The starting design was a 78-residue minibinder of two helices joined by an acidic loop. Its target was a DUF2508 domain-containing protein from Gemmiger, possibly represented here by a single domain.

Target sequence: MSLAVKKRPAQTGADPALRTALRDCLDELRHNQSQYDLEQDPDLIEACIYERSALLCRYRYLLRQARQQETAL

Starting sequence: DDKERKEILKAFKKIFKENQKELDKMEKLGDKLFDPDDDDDDEEDFFDELEEVVDRALKSWNKKVKELEKYLKEEEEK

Here is the predicted structure of the unmutated complex.
């Protein structure tokens, strides 16, 4: 056993605010899924459909930002 | 026509369920990447996989959205 416990992620590049933004975006995607399951109005269902597209795009953007911070020296 | 619109939205309900598997994958990969307690041995591999899952989910979703847009545009014009 040679677990390097002293190598803490505290020196990771990803900004805690960015990690929080990614989690919040995923939570919004989960909420969007739950809202769609319960929604009966066709107009509100359509709104959920377009909202999901926007949230997926935002998640991809945030993920790219997080990756840039991780690889930036 | 309301019947066609309901059929289209019913089809979207089906792809919402399929897309949920992608959300589950996104959550698991994100938990591994951004968990401060978890190790980052293969961080680059997890980023690659997570980006691929998100791209796949978005492409699949946008394809169905374009089908819906086409239907709605045709119904409004005539």
């Amino acid at each position: 056993m040679s677990l390097a416990v002293k190598k803490r992620p505290a020196q990771t590049g990803a900004d805690p605010a960015l990690r929080t933004a990614l989690r919040d975006c995923l939570d919004e995607l989960r909420h969007n899924q739950s809202q769609y399951d319960l929604e009966q109005d066709p107009d509100l269902i359509e709104a959920c459909i377009y909202e999901r597209s926007a949230l997926l795009c935002r998640y991809r953007y945030l993920l790219r930002q997080a990756r840039q911070q991780e690889t930036a020296l | 026509d309301d019947k066609e619109r309901k059929e289209i939205l019913k089809a979207f309900k089906k792809i919402f369920k399929e897309n949920q598997k992608e959300l589950d994958k996104m959550e698991k990969l994100g938990d591994k990447l951004f968990d401060p307690d978890d190790d980052d041995d293969d961080e680059e591999d997890f980023f690659d996989e997570l980006e691929e899952v998100v791209d796949r989910a978005l492409k699949s979703w946008n394809k169905k959205v374009k089908e819906l847009e086409k239907y709605l545009k045709e119904e409004e014009e005539k």

The structures and binding effects described here, however plausible, were all computed rather than measured.

The binder lay along a largely helical face of the target. Its first helix ran from Arg5, beside the target's Asp43 and Glu46, through Phe16, against the target's Tyr36, to Phe34, against the target's Arg19 and Leu22. Its second helix ran back, presenting acidic side chains to the target's Arg67 and Arg60, and Trp61 to the surface around the target's Ile49. Each round was compared with the parent sequence, the best design up to that point.

## Round 1: positions 24 and 69

Binding with alanine in place of Asp24 and glutamine in place of Glu69 was predicted to hold steady. Alanine gave up the salt bridge to the target's Arg30, while glutamine rested against the target's Tyr50 as glutamate had. The binder's Glu27 also paired with Arg30, which may have made Asp24 dispensable. The parent sequence was kept.

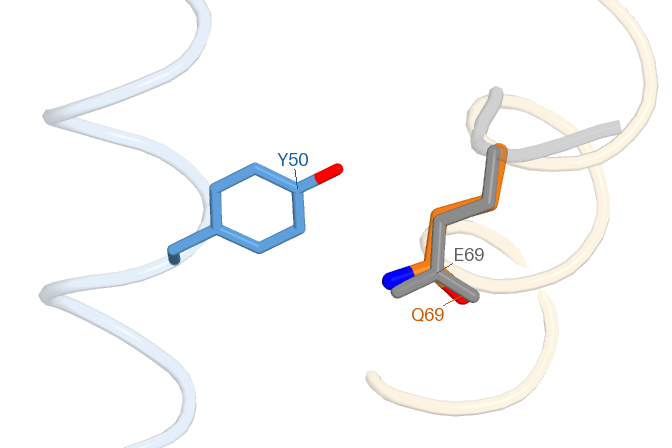
Glutamine in place of Glu69 near the target's Tyr50, with the old side chain gray, the new one orange and target residues blue. These views use one predicted model apiece and draw its polar contacts as dashes; some don't hold up in repeat predictions, and the text doesn't count them.

## Round 2: positions 9 and 57

Methionine in place of Leu9, together with threonine in place of Ala57, was evaluated, and the prediction was neutral. Methionine kept contact with the target's Tyr36 and Ile45 but left Pro42. The larger threonine settled against the target's Leu56, which alanine had only grazed. Small gains and losses may have balanced, and neither change was retained.

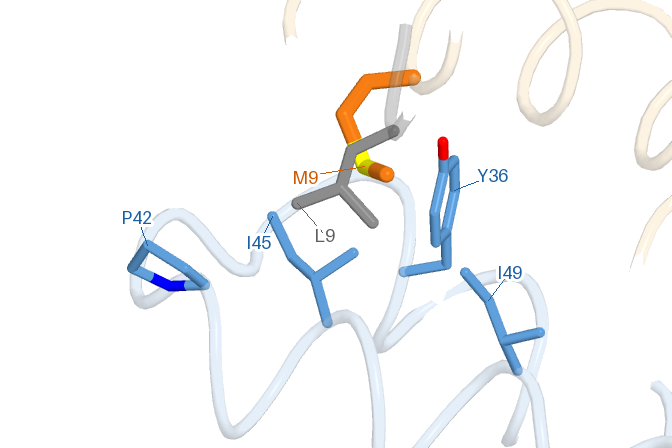
Methionine in place of Leu9, with the target's Tyr36, Pro42, Ile45 and Ile49.

## Round 3: positions 48 and 68

Carrying glutamine in place of Asp48 and asparagine in place of Leu68, the binder was expected to bind about as well as the parent sequence. Glutamine lost the salt bridge to the target's Arg67, and asparagine gave up a marginal contact with the target's Ile49 and Tyr50. Arg67 still had the binder's Glu44 and Glu51 as partners, which probably cushioned the loss. Both changes were set aside.

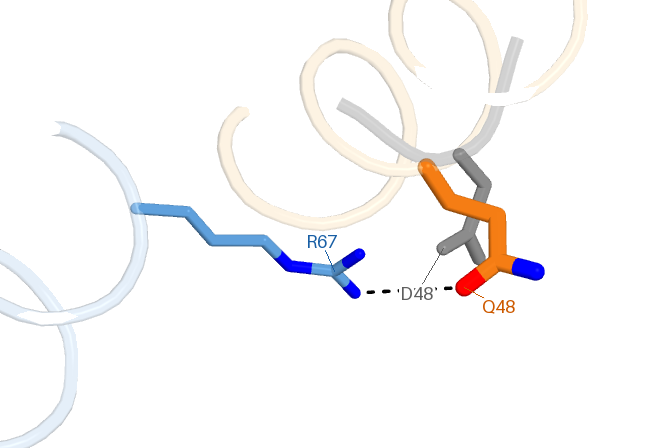
Glutamine in place of Asp48, beside the target's Arg67.

## Round 4: positions 43 and 58

The computed effect of methionine in place of Glu43 and tryptophan in place of Leu58 was neutral. Methionine removed a negative charge close to the target's Glu70, but hardly reached that residue. Tryptophan stayed on the target's Leu56 and exchanged Cys57 for Arg60. Relieving a likely repulsion while adding bulk brought no net advantage, so the parent sequence stood.

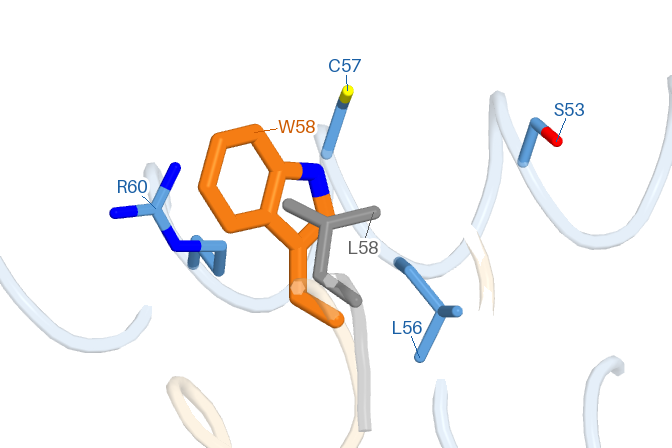
Tryptophan in place of Leu58, with the target's Ser53, Leu56, Cys57 and Arg60.

## Round 5: positions 16 and 51

Binding with histidine in place of Phe16 and methionine in place of Glu51 was predicted to stay about level. Histidine lost phenylalanine's contact with the target's Ile49 but hydrogen-bonded to Asp37 and Arg52. Methionine surrendered the salt bridge to the target's Arg67 and lay along Arg60, Leu63 and Arg64. Opposite trades between polar and nonpolar contact may have compensated for the losses. Neither change went forward.

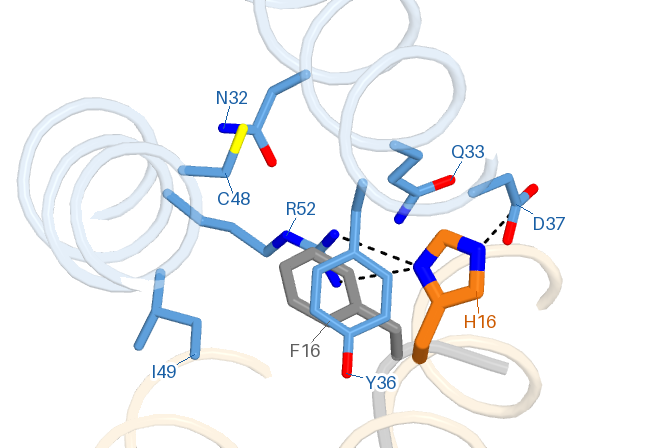
Histidine in place of Phe16, among target residues including Gln33, Tyr36, Asp37 and Arg52.

## Round 6: positions 16 and 48

When tryptophan in place of Phe16 and asparagine in place of Asp48 were assessed, the predicted result was neutral. The larger ring kept phenylalanine's contacts and extended to the target's Asn32 and Cys48. Asparagine replaced the salt bridge to the target's Arg67 with a hydrogen bond. As in round 3, the charge at binder position 48 appeared expendable. The parent sequence remained unchanged.

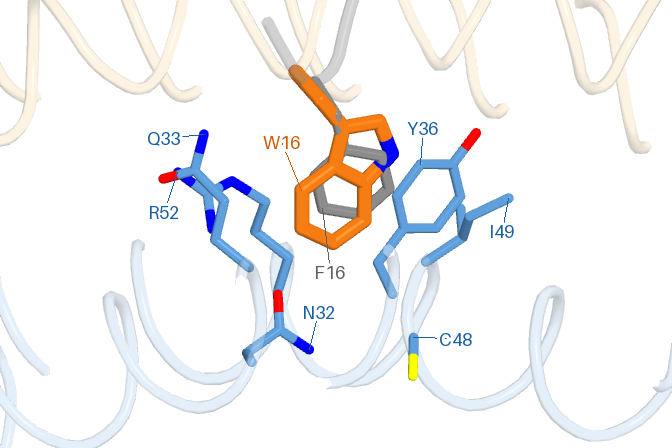
Tryptophan in place of Phe16, with the target's Asn32, Gln33, Tyr36, Cys48, Ile49 and Arg52.

## Round 7: position 61

Carrying phenylalanine in place of Trp61, the binder formed a stronger predicted interaction than the parent sequence. Tryptophan had hydrogen-bonded to the target's Ser53 and the backbone of Ile49. Phenylalanine lost those bonds and the contact with the target's Leu56, but still covered Ile49, Arg52 and Ser53.

Meanwhile, the binder's Leu9, Phe12 and Leu23 gained contacts with the target's Glu46, Tyr36 and Leu26, respectively. The smaller ring may have let the first helix seat more closely, outweighing the lost hydrogen bonds. This variant became the parent sequence.

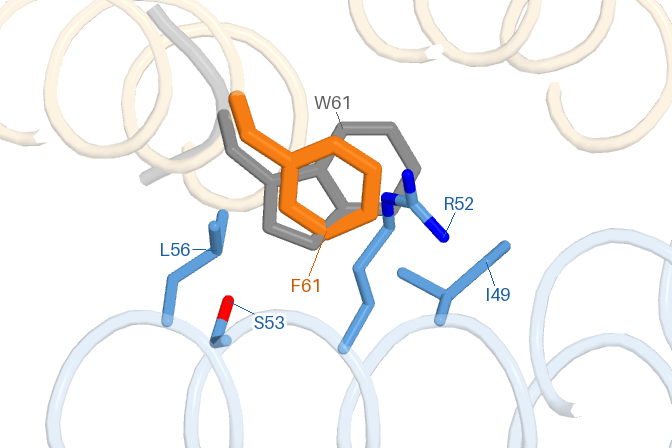
Phenylalanine in place of Trp61, with the target's Ile49, Arg52, Ser53 and Leu56.

## Round 8: positions 16 and 58

The modelled effect of methionine in place of Phe16 and threonine in place of Leu58 was favorable. Methionine kept the target's Tyr36 and Arg52 but released Gln33 and Ile49. Threonine retained the target's Leu56 and Cys57 and added Arg60. Nearby, the binder's Gln20 gained a hydrogen bond to the target's Arg52, and its Phe61 reached the target's Leu56.

Less bulky side chains may have allowed their neighbors a better fit, although neither change could be credited alone. Both joined Phe61 in the new parent sequence.

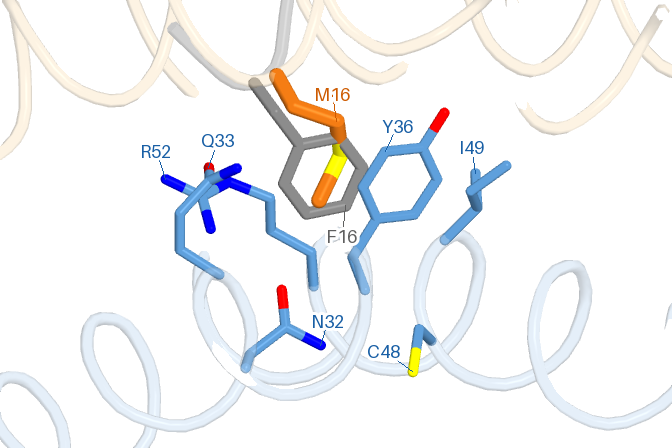
Methionine in place of Phe16, among target residues including Gln33, Tyr36, Ile49 and Arg52.

## Round 9: positions 19 and 41

Binding with serine in place of Asn19 and glycine in place of Asp41 was predicted to worsen sharply. Serine preserved the hydrogen bond to the target's Arg52, and neither residue at loop position 41 held the target, so local contacts did not explain the drop. Farther away, the binder's Arg5 lost its salt bridges to the target's Asp43 and Glu46. A more flexible loop might have disturbed the helices, but the cause was unresolved. The pair was discarded.

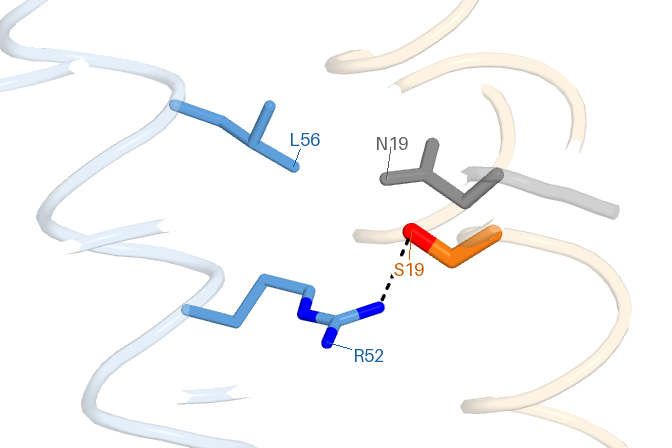
Serine in place of Asn19, with the target's Arg52 and Leu56.

## Round 10: position 5

Leucine in place of Arg5 was evaluated, and the prediction was unfavorable. Arginine had leaned on the target's Pro42 and paired with Asp43 and Glu46, whereas leucine made no lasting contact. The binder's Lys6 also slipped off the target's Pro42. A long, positive side chain seemed to anchor this end of the helix on the acidic patch, and Arg5 was kept.

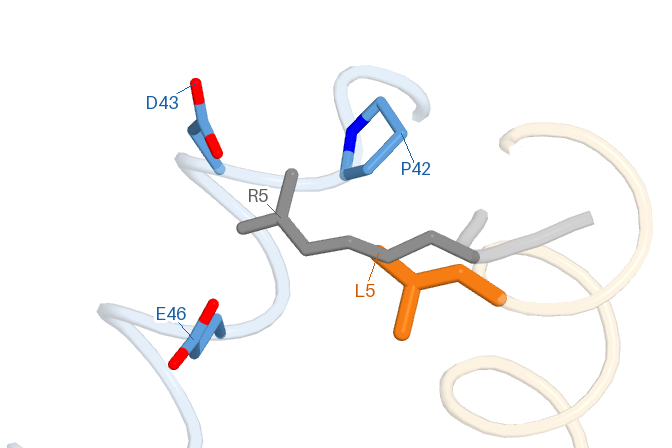
Leucine in place of Arg5, with the target's Pro42, Asp43 and Glu46.

## Round 11: positions 54 and 69

Carrying threonine in place of Val54 and leucine in place of Glu69, the binder formed a weaker modelled interaction than the parent sequence. Threonine still met the target's Tyr59 and Arg60, and leucine still met Tyr50, so the contact partners offered little explanation. Threonine resembles valine in shape, but its hydroxyl may have been costly to bury. The binder's Arg5 also lost its bridge to the target's Glu46. Neither change could be singled out, and both were dropped.

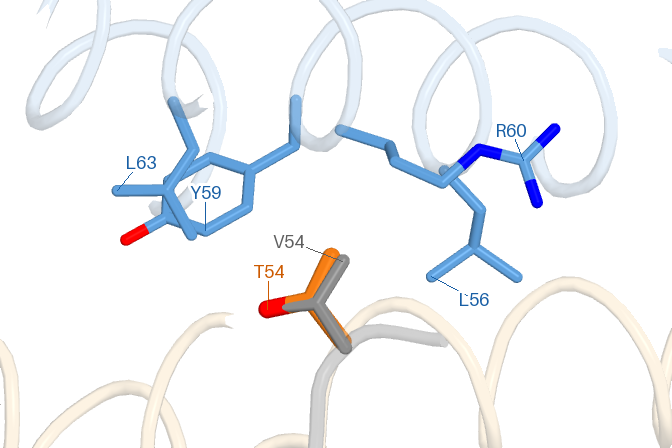
Threonine in place of Val54, with the target's Leu56, Tyr59, Arg60 and Leu63.

## Round 12: positions 5 and 51

The predicted effect of asparagine in place of Arg5 and valine in place of Glu51 was strongly detrimental. Asparagine, like leucine before it, failed to engage the target's acidic patch. Valine still touched the target's Leu63 and Arg67 but could not form a salt bridge. Losing Arg5 probably contributed, given round 10. Valine's share was uncertain, since methionine had been tolerated there in round 5. The parent sequence stayed.

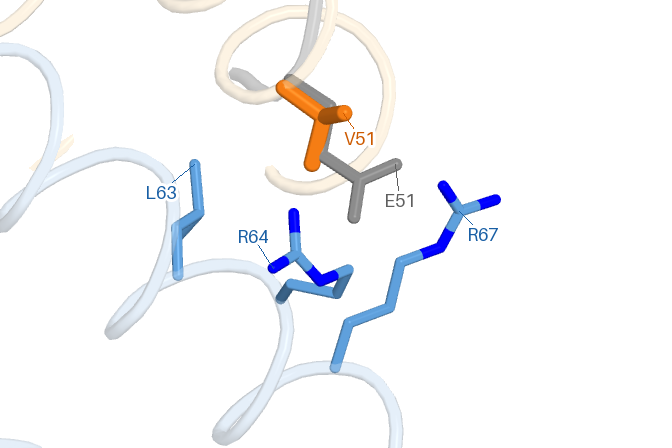
Valine in place of Glu51, with the target's Leu63, Arg64 and Arg67.

## Round 13: position 6

Binding with glutamate in place of Lys6 was predicted to weaken. In the parent sequence, lysine hydrogen-bonded to the side chain and backbone of the target's Gln40 and lay against Pro42. Glutamate did none of this. It cannot donate a hydrogen bond to a backbone carbonyl, and its charge probably suited this acidic region poorly. Lys6 was retained.

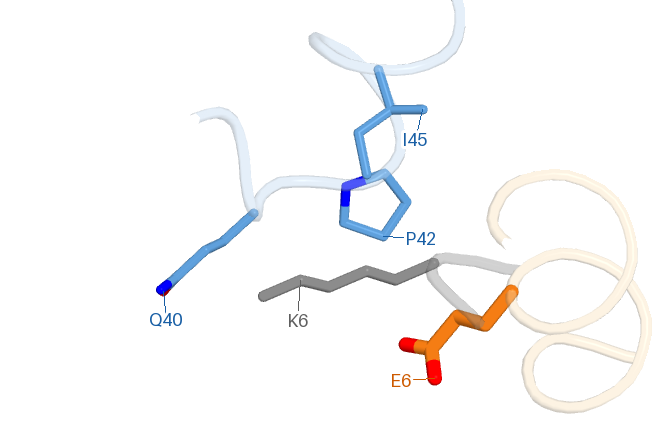
Glutamate in place of Lys6, with the target's Gln40, Pro42 and Ile45.

## Round 14: position 34

Glutamate in place of Phe34 was assessed, and the computed verdict was strongly unfavorable. The ring had rested on the target's Arg19 and Leu22. Glutamate left both and formed a salt bridge with the target's Arg23, while the binder's distant Arg5 lost its own bridges. An exposed ion pair apparently could not replace the nonpolar contact, whose loss may have unsettled the whole helix. Phe34 remained.

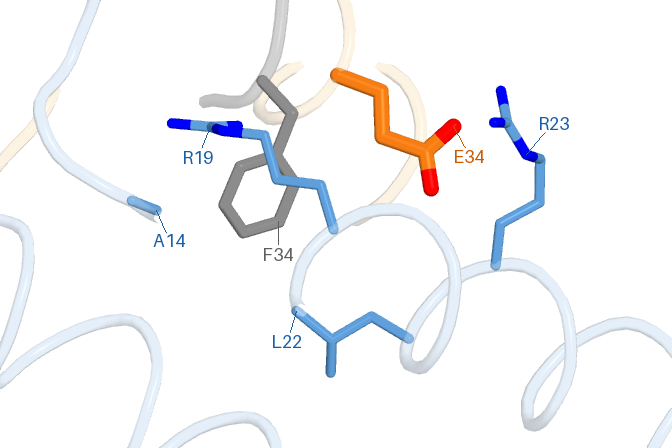
Glutamate in place of Phe34, with the target's Ala14, Arg19, Leu22 and Arg23.

## Round 15: positions 30 and 40

Carrying phenylalanine in place of Gly30 and glycine in place of Asp40, the binder was expected roughly to match the parent sequence. The new ring reached the target's Leu22, Arg23 and Leu26, where glycine had made no stable contact, but the binder's Glu27 lost its hold on that same Leu26. Loop position 40 stayed clear of the target. The added contact yielded no net gain, and neither change was adopted.

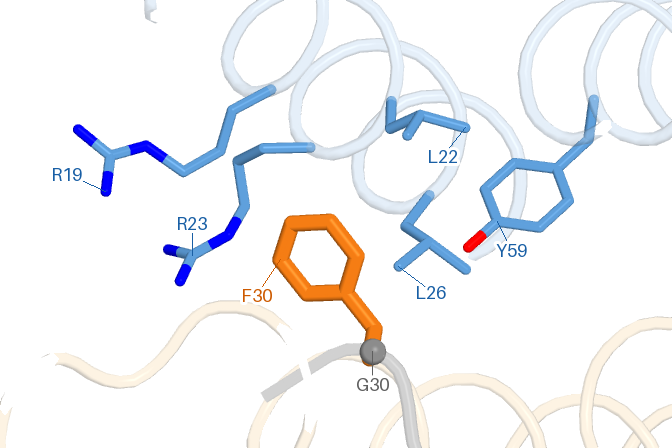
Phenylalanine in place of Gly30, with the target's Arg19, Leu22, Arg23, Leu26 and Tyr59.

## Round 16: positions 51 and 58

The computed effect of lysine in place of Glu51 and isoleucine in place of Thr58 was detrimental. Lysine lost the salt bridge to the target's Arg67 and only brushed that residue and Leu63. Isoleucine kept threonine's contacts with the target's Leu56, Cys57 and Arg60. A positive charge facing arginine was the likelier cause, though the changes were not separated. Both were left behind.

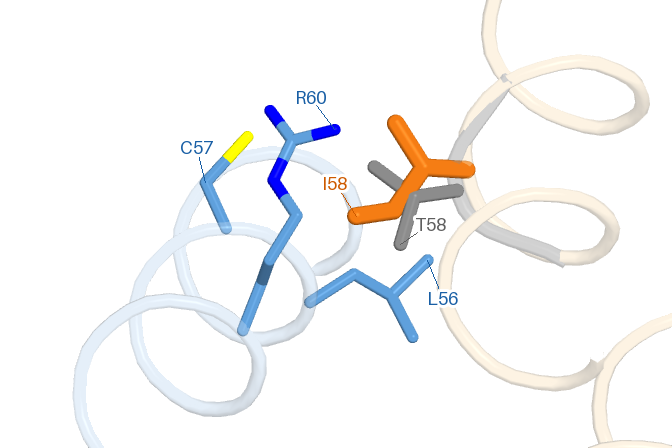
Isoleucine in place of Thr58, with the target's Leu56, Cys57 and Arg60.

## The final design

The best design was that of round 8, carrying methionine in place of Phe16, threonine in place of Leu58 and phenylalanine in place of Trp61. It was predicted to bind far better than the starting design, and its interface was modelled with confidence.

Final sequence: DDKERKEILKAFKKIMKENQKELDKMEKLGDKLFDPDDDDDDEEDFFDELEEVVDRATKSFNKKVKELEKYLKEEEEK

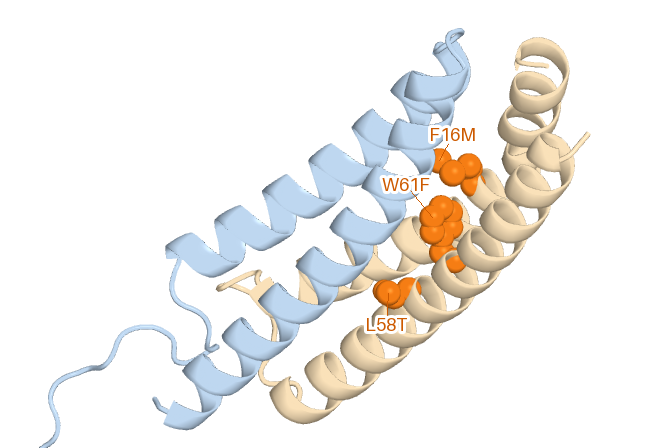
The final complex, with the target pale blue, the binder pale orange and the side chains that differ from the start as orange spheres.

## What the target wants

The predictions favored a binder secured at both ends of its first helix: long, positive side chains at positions 5 and 6 for the target's Gln40, Pro42, Asp43 and Glu46, and a nonpolar ring at position 34 for the target's Arg19 and Leu22. In the middle they favored moderate size, with phenylalanine rather than tryptophan at binder position 61, and methionine at 16 paired with threonine at 58. Acidic residues on the second helix complemented the target's Arg60 and Arg67, although the charge at binder position 48 or 51 could be spared in some combinations.

The clearest things to avoid were removing Arg5 and placing a negative charge at binder position 6 or 34. Lysine at 51, threonine at 54 and serine at 19 were suspect only as members of unfavorable pairs, as were their partner changes. Larger rings at positions 16, 30 and 58, each tried alongside another change, reached new target residues without improving predicted binding.